The surface we are looking at is built mostly from beta strands, with their adjoining loops around the rim. It belongs to the gamma-butyrobetaine hydroxylase-like N-terminal domain-containing protein of a Planctomycetaceae bacterium, and the binder to cover it is a nanobody of 115 residues.

Here is the target: MPTVEPTQLTRLDDGALRIAWSNGEVRKYTVQELRSRCPCATCRQEAVASDAEMFPVLSVGGQEKLQIVRMTPMGNYAYAIEFSDGHNTGIYSLTLLVSLGEPDQ

And here is the starting nanobody: QVQLVESGGALVQPGGSLRLSCAASGFTDDFHLIRWYRQAPGKEREWVAGMMSIFEGTSYEDSVKGRFTISRDDARNTVYLQMNSLKPEDTAVYYCNVLNGGNYWGQGTQVTVSS

The predicted pose of the binder on its target:
């Protein structure tokens, strides 16, 4: 079974991540979605605890816009993503990334 | 169309240094995930180092951290792997890999670390 993997990665003007995948899909990922869907243990625990509240407390009250500040390849299976709020513990597998974002064609 | 040519592989003694080059052509301005892989005899190809150009970030396989450095010279469209403090277990064919509308691989360059 062929592994689905990125064929192109692009930073859009608004800071969003765009990935073209080997299966022909192209998806756009907003920074907010990536931050809210962080798979690290702390974020998974917070997501479970706040299941009844569908509005994360990520808003910064008119301060800085949330951005990706660093993205580090982790072998050939994941990316570590660091955000402008200092959060840097999320390892986003390719399988997770294929399931996130919106079609961008 | 992206084309990649590795060079710089050689026979060196343990503790030595080498710099590998990956000359690239056909790049567009909107890639880039750039990676080095290696394949030792009888083993599967394994990831060594990677760098992102769209968001700053480099990463290394644990056994090469602190010894290997990936870098890029945009003026020459060339990616480098500086390898210091080489060990016999670093012996392998080293491959450059680039994502730019597809996965592209070079032909590989042989590094042999032996006394």
């Amino acid at each position: 079974m062929p592994t689905v993997e990125p064929t192109q990665l692009t930073r859009l003007d608004d800071g969003a991540l765009r990935i073209a995948w080997s299966n022909g899909e192209v998806r756009k990922y907003t920074v907010q979605e990536l931050r809210s869907r962080c798979p690290c243990a702390t974020c998974r625990q917070e997501a479970v605890a706040s299941d009844a509240e569908m509005f994360p407390v990520l808003s910064v009250g008119g301060q800085e816009k949330l951005q990706i500040v660093r993205m580090t390849p982790m072998g050939n299976y994941a990316y570590a993503i660091e955000f402008s709020d200092g959060h840097n513990t999320g390892i986003y597998s390719l399988t997770l990334l294929v399931s996130l974002g919106e079609p961008d064609q | 169309q992206v084309q990649l040519v590795e060079s710089g592989g050689a026979l060196v003694q343990p503790g030595g240094s080498l710099r590998l080059s990956c000359a690239a052509s056909g790049f567009t301005d909107d890639f880039h995930l750039i990676r080095w892989y290696r394949q030792a005899p009888g083993k599967e190809r394994e990831w060594v180092a990677g760098m992102m150009s769209i968001f700053e970030g480099t990463s290394y396989e644990d056994s090469v951290k602190g010894r290997f450095t990936i870098s890029r010279d945009d003026a020459r469209n060339t990616v480098y792997l500086q390898m210091n403090s080489l060990k016999p277990e670093d012996t392998a064919v080293y491959y450059c890999n680039v994502l730019n509308g597809g996965n592209y691989w070079g032909q590989g360059t042989q590094v042999t670390v032996s006394s």

Whatever I say about structures and binding comes from computer prediction, with no laboratory measurement behind it. Residues are numbered sequentially along each chain, not by an antibody scheme.

Our patch takes in target residues Glu5 to Arg11, Leu17, and much of the stretch from Ile68 to Tyr79. At each step, a script mutates the working design, meaning the best nanobody so far. We begin with one that cannot be placed on the target with any confidence.

## Step 1: I54V+L99I

With I54V+L99I, predicted binding is essentially unchanged, so we keep the starting sequence. These are conservative swaps in the binding loops CDR2 and CDR3. Neither version has a reliable position on the target, leaving us no contacts to compare.

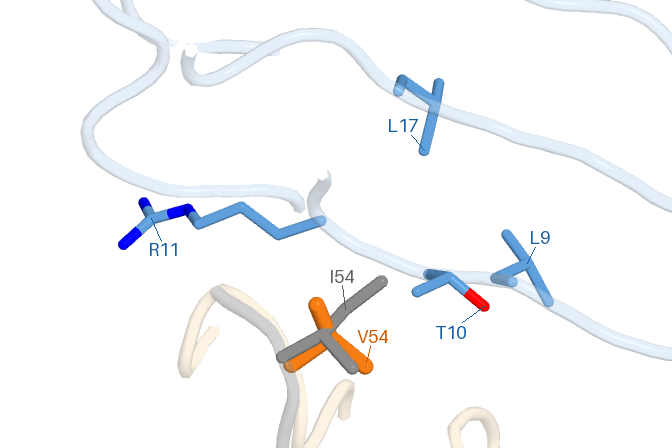
I54V near target Leu9, Thr10, Arg11 and Leu17, with the old side chain gray, the new one orange and target residues blue. In every panel, a dashed line is a polar contact in that particular model; the description keeps to bonds found in a majority of the models.

## Step 2: E56P

E56P is predicted to boost binding and becomes the working design. The nanobody now has a defined pose, in which its Pro56, in CDR2, rests against target Val69 and Arg70 and forms a backbone-to-backbone hydrogen bond with Met71. Proline restricts backbone rotation, so it may hold the loop in a shape that suits this strand.

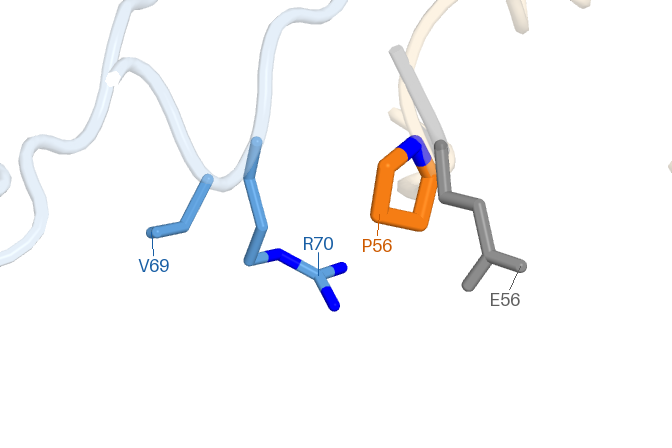
E56P beside target Val69 and Arg70.

## Step 3: I54R+G57V

I54R+G57V underperforms badly in silico. Binder Ile54 had nestled against target Leu9 and Thr10, while Gly57 grazed target Arg70 and Thr72; now no dependable pose remains. A charge beside leucine could be costly, as could a branched side chain where glycine was, but we cannot separate these effects.

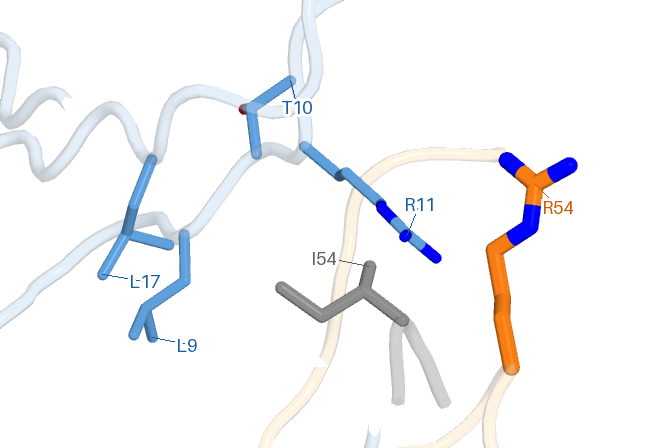
I54R laid onto the earlier design's pose, near target Leu9, Thr10, Arg11 and Leu17.

## Step 4: H32N+L99I

The modelled interaction gets stronger with H32N+L99I, and we carry both forward. In CDR1, Asn32 keeps histidine's hydrogen bond to the target's Leu9 backbone, adds packing there, and hydrogen bonds to Gln8. Binder Ile99 stays against target Thr7 but leaves Pro6, and the backbone of binder Gly101 also bonds to Gln8. Better polar pairing around that glutamine may explain the gain, though neither mutation can claim it alone.

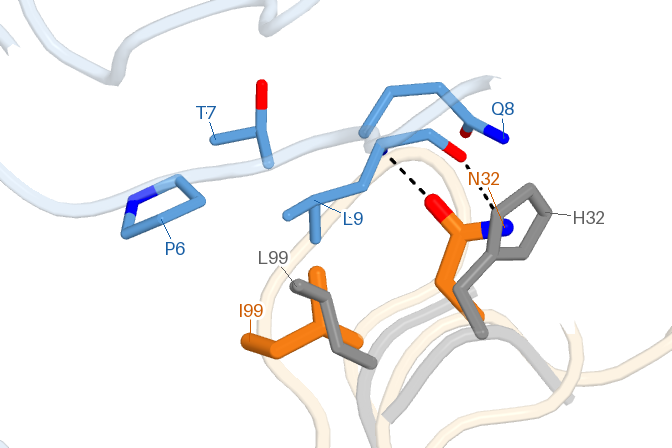
H32N+L99I along target Pro6, Thr7, Gln8 and Leu9.

## Step 5: P56E

P56E, restoring the original glutamate, is predicted to diminish binding. Proline's packing on target Val69 and backbone bond to Met71 give way to glancing contacts. Farther off, binder Arg35 leaves target Pro73, and binder Met52 leaves target Leu9, which suggests that the proline helps seat the wider interface.

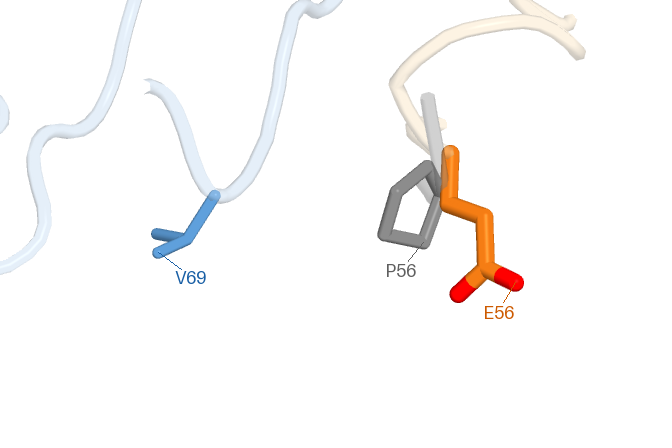
P56E next to target Val69.

## Step 6: I54V+P56I+G101S

The I54V+P56I+G101S variant is predicted to bind far more weakly, and its placement becomes uncertain. Previously, Ile54 met target Leu9 and Thr10, Pro56 met Val69 and Met71, and the Gly101 backbone bonded to Thr7 and Gln8. Replacing both a proline and a glycine may reshape CDR2 and CDR3 at once.

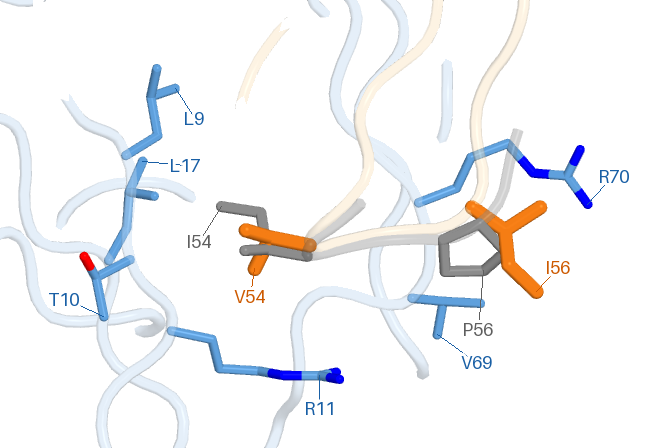
I54V+P56I with target Leu9, Thr10, Val69 and Arg70 among the surrounding residues.

## Step 7: N32R+P56E+N100T

N32R+P56E+N100T underperforms in silico. Arg32 only skims target Leu9, without asparagine's hydrogen bonds, and Glu56 only brushes target Arg70. Binder Thr100 gains a backbone bond to Leu9, but Gly101 loses its own to target Thr7. Since P56E is unfavorable alone, we learn little about the other mutations.

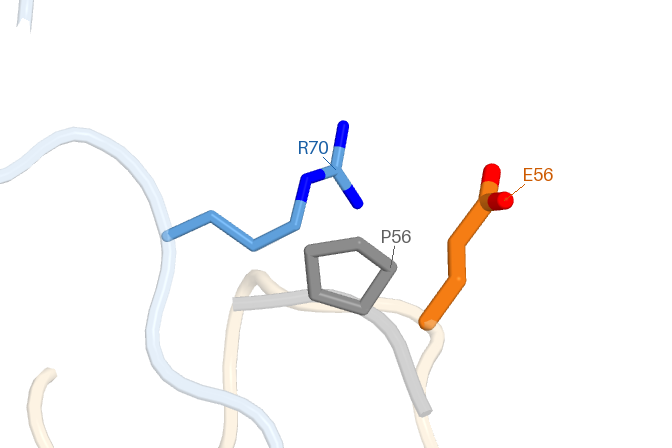
P56E near target Arg70, with the old binder laid onto the new pose.

## Step 8: I54V+P56Y+S59L

With I54V+P56Y+S59L, the modelled interaction gets much weaker. Besides altering Ile54 and Pro56, this replaces CDR2's Ser59, which lay against target Thr72 and hydrogen bonded to the Pro73 backbone. A leucine side chain cannot make such a bond, but without a trustworthy new pose, the cause stays open.

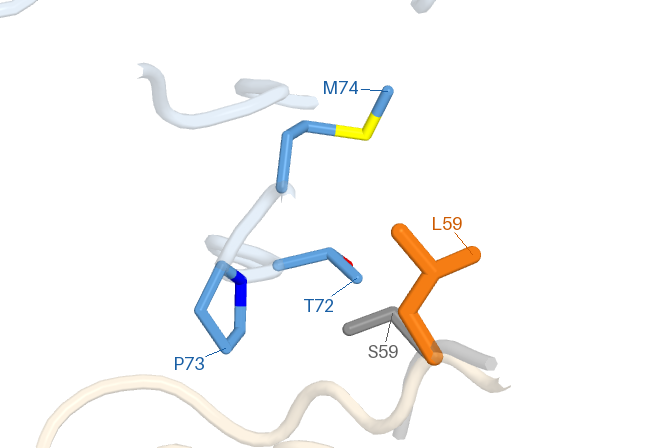
S59L beside target Thr72, Pro73 and Met74.

## Step 9: R35K+G50S+I99R

R35K+G50S+I99R is predicted to diminish binding sharply. Binder Arg35 had leaned on target Pro73, Gly50 had just reached it, and Ile99 had covered target Thr7. The variant finds no convincing position. Crowding near Pro73 or a long, charged side chain near Thr7 could be responsible.

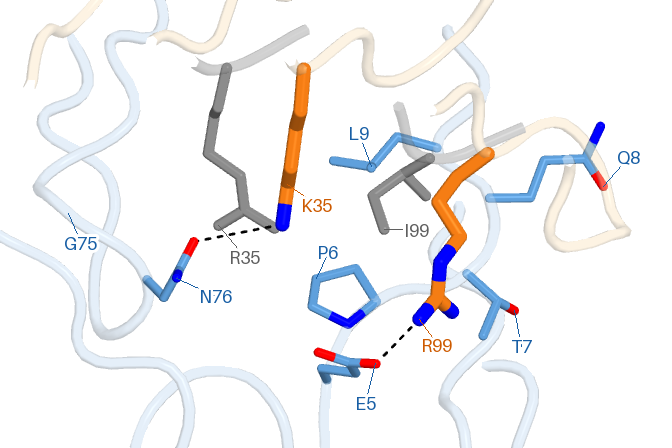
I99R+R35K with target Glu5 through Leu9, Gly75 and Asn76.

## Step 10: R35W+N103K

The nanobody carrying R35W+N103K is predicted to bind more weakly. Its Trp35 reaches target Asn76 as well as Pro73, and Lys103 replaces a hydrogen bond to target Glu5 with a salt bridge. However, binder Leu33 shifts from target Pro73 to Leu9, Met52 leaves Leu9, and Asn32 loses its bond to target Gln8. That rearrangement may outweigh the local gains.

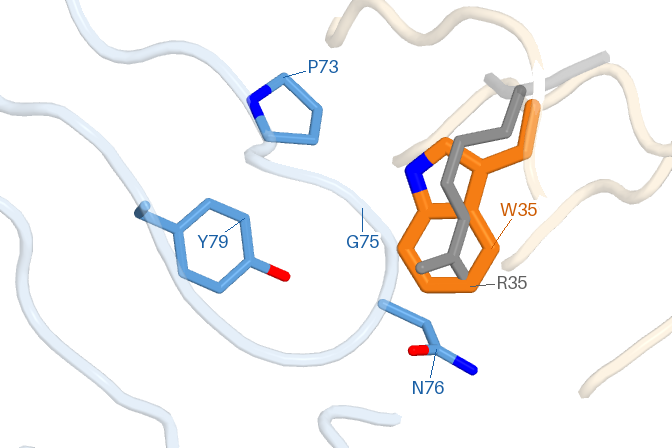
R35W among target Pro73, Gly75, Asn76 and Tyr79.

## Step 11: P56A

P56A underperforms in silico. Alanine makes only faint contact with target Arg70, giving up the Val69 packing and Met71 bond, and binder Arg35 and Met52 lose the same contacts as in step 5. Alanine is small and neutral, so glutamate's charge is unlikely to be the whole story there. Proline's ring seems to matter.

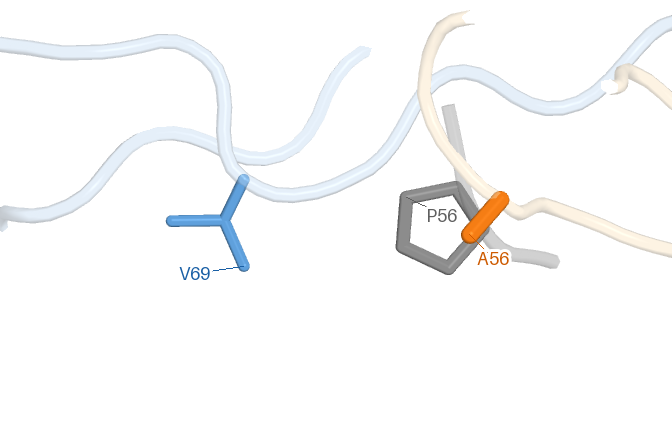
P56A next to target Val69.

## Step 12: G57M+N103H

The modelled interaction gets far weaker with G57M+N103H, and no clear pose emerges. Binder Gly57 had sat lightly by target Arg70 and Thr72, and Asn103 had bonded to target Glu5. Together with step 3, this hints that position 57 needs glycine's small size or flexibility, although neither step isolates it.

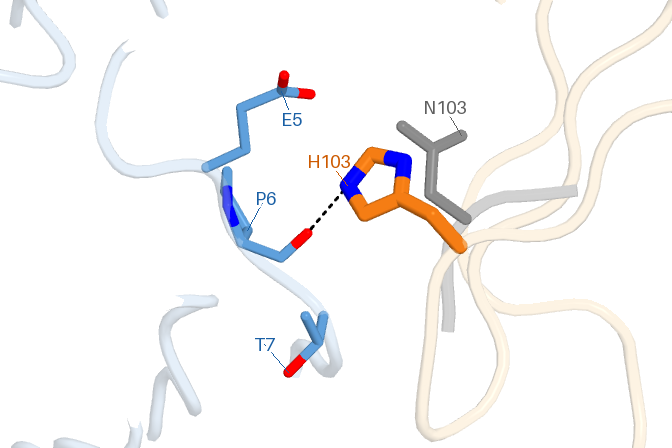
N103H near target Glu5, Pro6 and Thr7.

## Step 13: F31I+L33E

F31I+L33E is predicted to boost binding, so both CDR1 mutations join the working design. Glu33 preserves leucine's packing on target Pro73 and Tyr79 and adds a hydrogen bond to the tyrosine. Glutamate plausibly suits this spot because its carbon stem can pack while its tip accepts a bond from the hydroxyl. Position 31 has no lasting contact either way, though it could act indirectly.

Elsewhere, binder Trp47 picks up target Met74 and Asn76, and Met52 reaches target Thr72. The gain comes despite Asn32 losing its Gln8 bond and Pro56 losing its hold on Val69 and Met71.

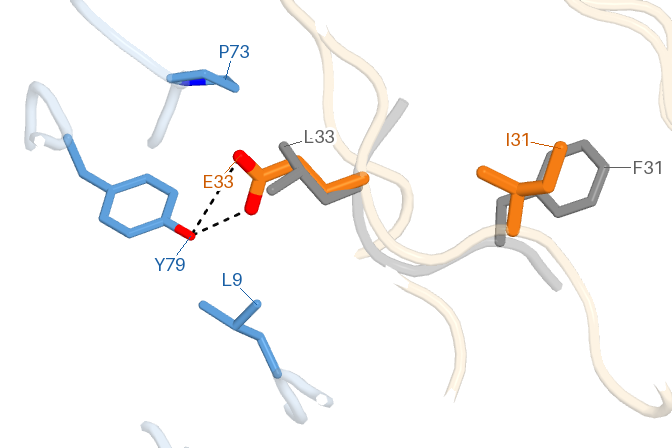
L33E+F31I with target Leu9, Pro73 and Tyr79.

## Step 14: S59I+N103R

With S59I+N103R, the nanobody is predicted to bind more weakly. Its Ile59 lies against target Thr72 and Met74, and Arg103 forms a salt bridge with target Glu5. The old serine and asparagine had hydrogen bonded to the target backbone, at Pro73 and Pro6 respectively, and those bonds may be worth more than what replaces them.

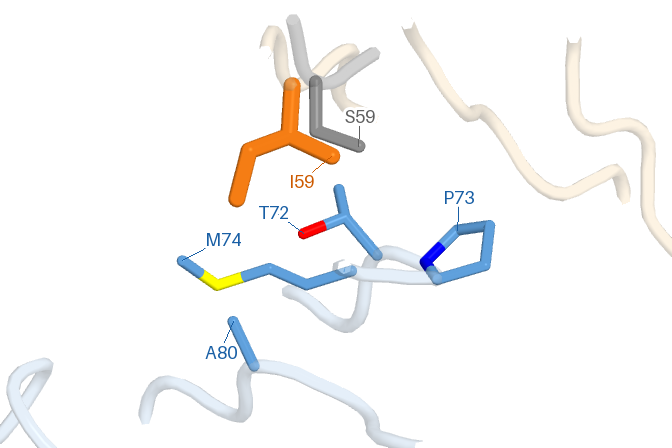
S59I among target Thr72, Pro73, Met74 and Ala80.

## Step 15: T58F+G102L

T58F+G102L is predicted to diminish binding. Binder Thr58 and Gly102 had used their backbones to bond to target Arg70 and Thr7, whereas their replacements merely graze Thr72 and Thr7. Binder Ile99 also comes away from target Pro6 and Leu9. The added bulk may keep the chains from approaching closely.

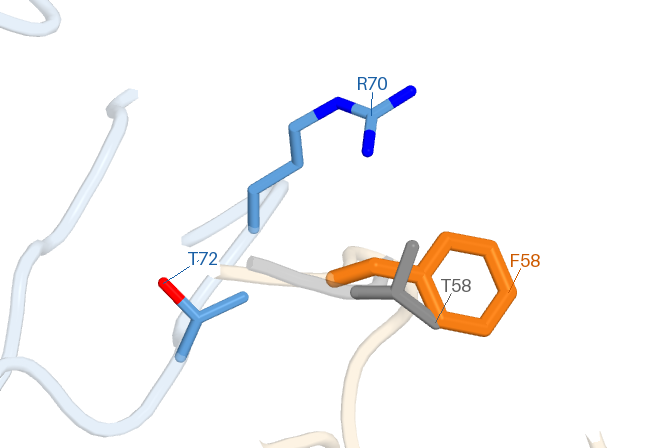
T58F beside target Arg70 and Thr72.

## Step 16: E33T+M51V

The modelled interaction gets weaker with E33T+M51V. Binder Thr33 still meets target Pro73 but loses both the packing and the hydrogen bond with Tyr79, while position 51 remains at the fringe of Pro73. Hydrogen bonds to target Asn76 and Arg70 disappear too. Threonine's shorter reach is a likely cause, though M51V may contribute.

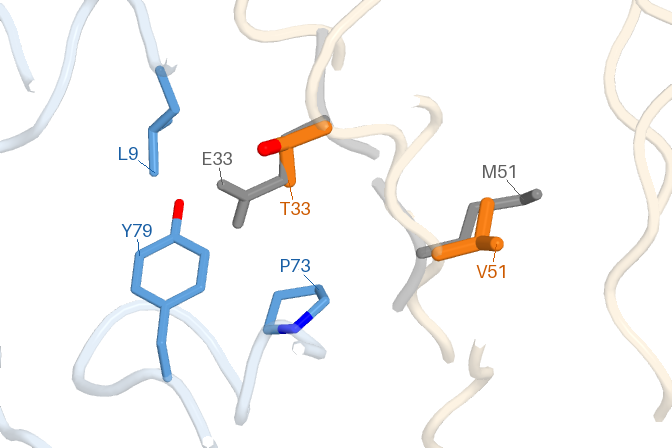
E33T+M51V with target Leu9, Pro73 and Tyr79.

## Step 17: D29F+S53T+N100A

D29F+S53T+N100A outperforms the working design in silico and replaces it. Direct contacts hardly explain why: Phe29 just brushes target Gln8, Thr53 has no persistent partner, and Ala100 skims target Thr7. The effect may be indirect, since binder Pro56 regains its backbone bond to target Met71 and Asn103 bonds to target Glu5 again. Meanwhile, binder Arg35 and Trp47 give up contacts around target Pro73 to Gly75.

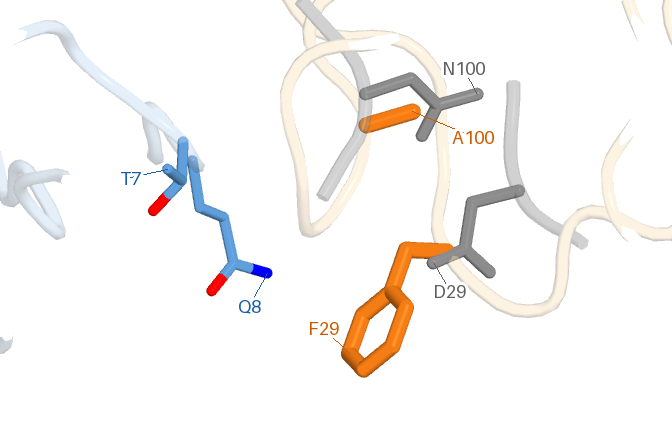
N100A+D29F near target Thr7 and Gln8.

## Step 18: N32H+F55W

N32H+F55W underperforms in silico. Binder Phe55 had fitted against target Arg11, Ile68, Arg70 and Met71. Tryptophan keeps these, adds Leu17 and Val69, and bonds to the Ile68 backbone, while His32 retains the bond to target Leu9. Binder Asn103 does lose its Glu5 bond, but the contacts offer no clear explanation. Touching more of the target does not guarantee a better prediction.

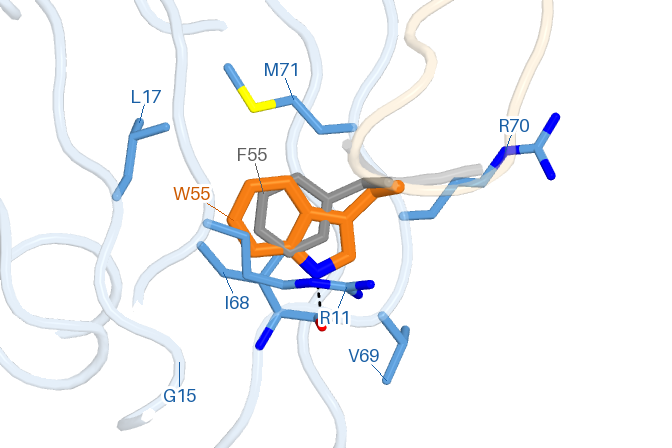
F55W surrounded by target residues including Arg11, Leu17 and Ile68 through Met71.

## The resulting nanobody

The best design overall comes from step 17: QVQLVESGGALVQPGGSLRLSCAASGFTFDINEIRWYRQAPGKEREWVAGMMTIFPGTSYEDSVKGRFTISRDDARNTVYLQMNSLKPEDTAVYYCNVIAGGNYWGQGTQVTVSS

It carries D29F+F31I+H32N+L33E+S53T+E56P+L99I+N100A and is predicted to bind far more tightly than the starting nanobody, although confidence in its modelled interface is only moderate.

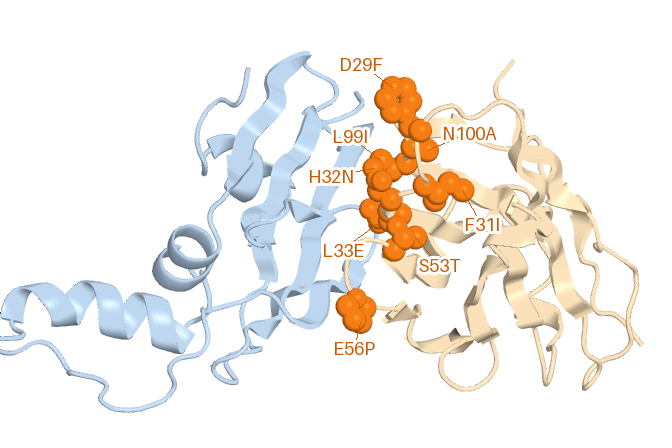
The whole final complex, with the target pale blue, the binder pale orange and side chains that differ from the start as orange spheres.

## What this target wants

The predictions favor a binder that hydrogen bonds to the target's backbone and packs closely alongside. On one stretch, Asn32 bonds to target Leu9, and the small Gly101 and Gly102 pair with the backbone of target Thr7. Hydrophobic Ile54 and Ile99 pack around Leu9, and neutral, polar Asn103 meets target Glu5.

On the other stretch, the best-supported preference is proline at binder position 56, beside target Met71, because single mutations test it. The remaining preferences rest on combined mutations or contacts alone. They include a glutamate at 33 that reaches target Tyr79, a phenylalanine at 55 against target Arg11 and Ile68, and a serine at 59 for the target's Pro73 backbone. Binder Met52 supplies hydrophobic packing across target Met71, Pro73 and Tyr79, while the framework aromatics Tyr37 and Trp47 meet target Asn76 and Gly75.

The same mixed evidence argues against arginine at binder positions 54 and 99, larger residues in place of the glycines at 57, 101 and 102, and bulky aromatics at 35 and 58. Be wary, too, of a positive charge at 103: each variant that gains a salt bridge there loses hydrogen bonding it already had, and is predicted to bind more weakly.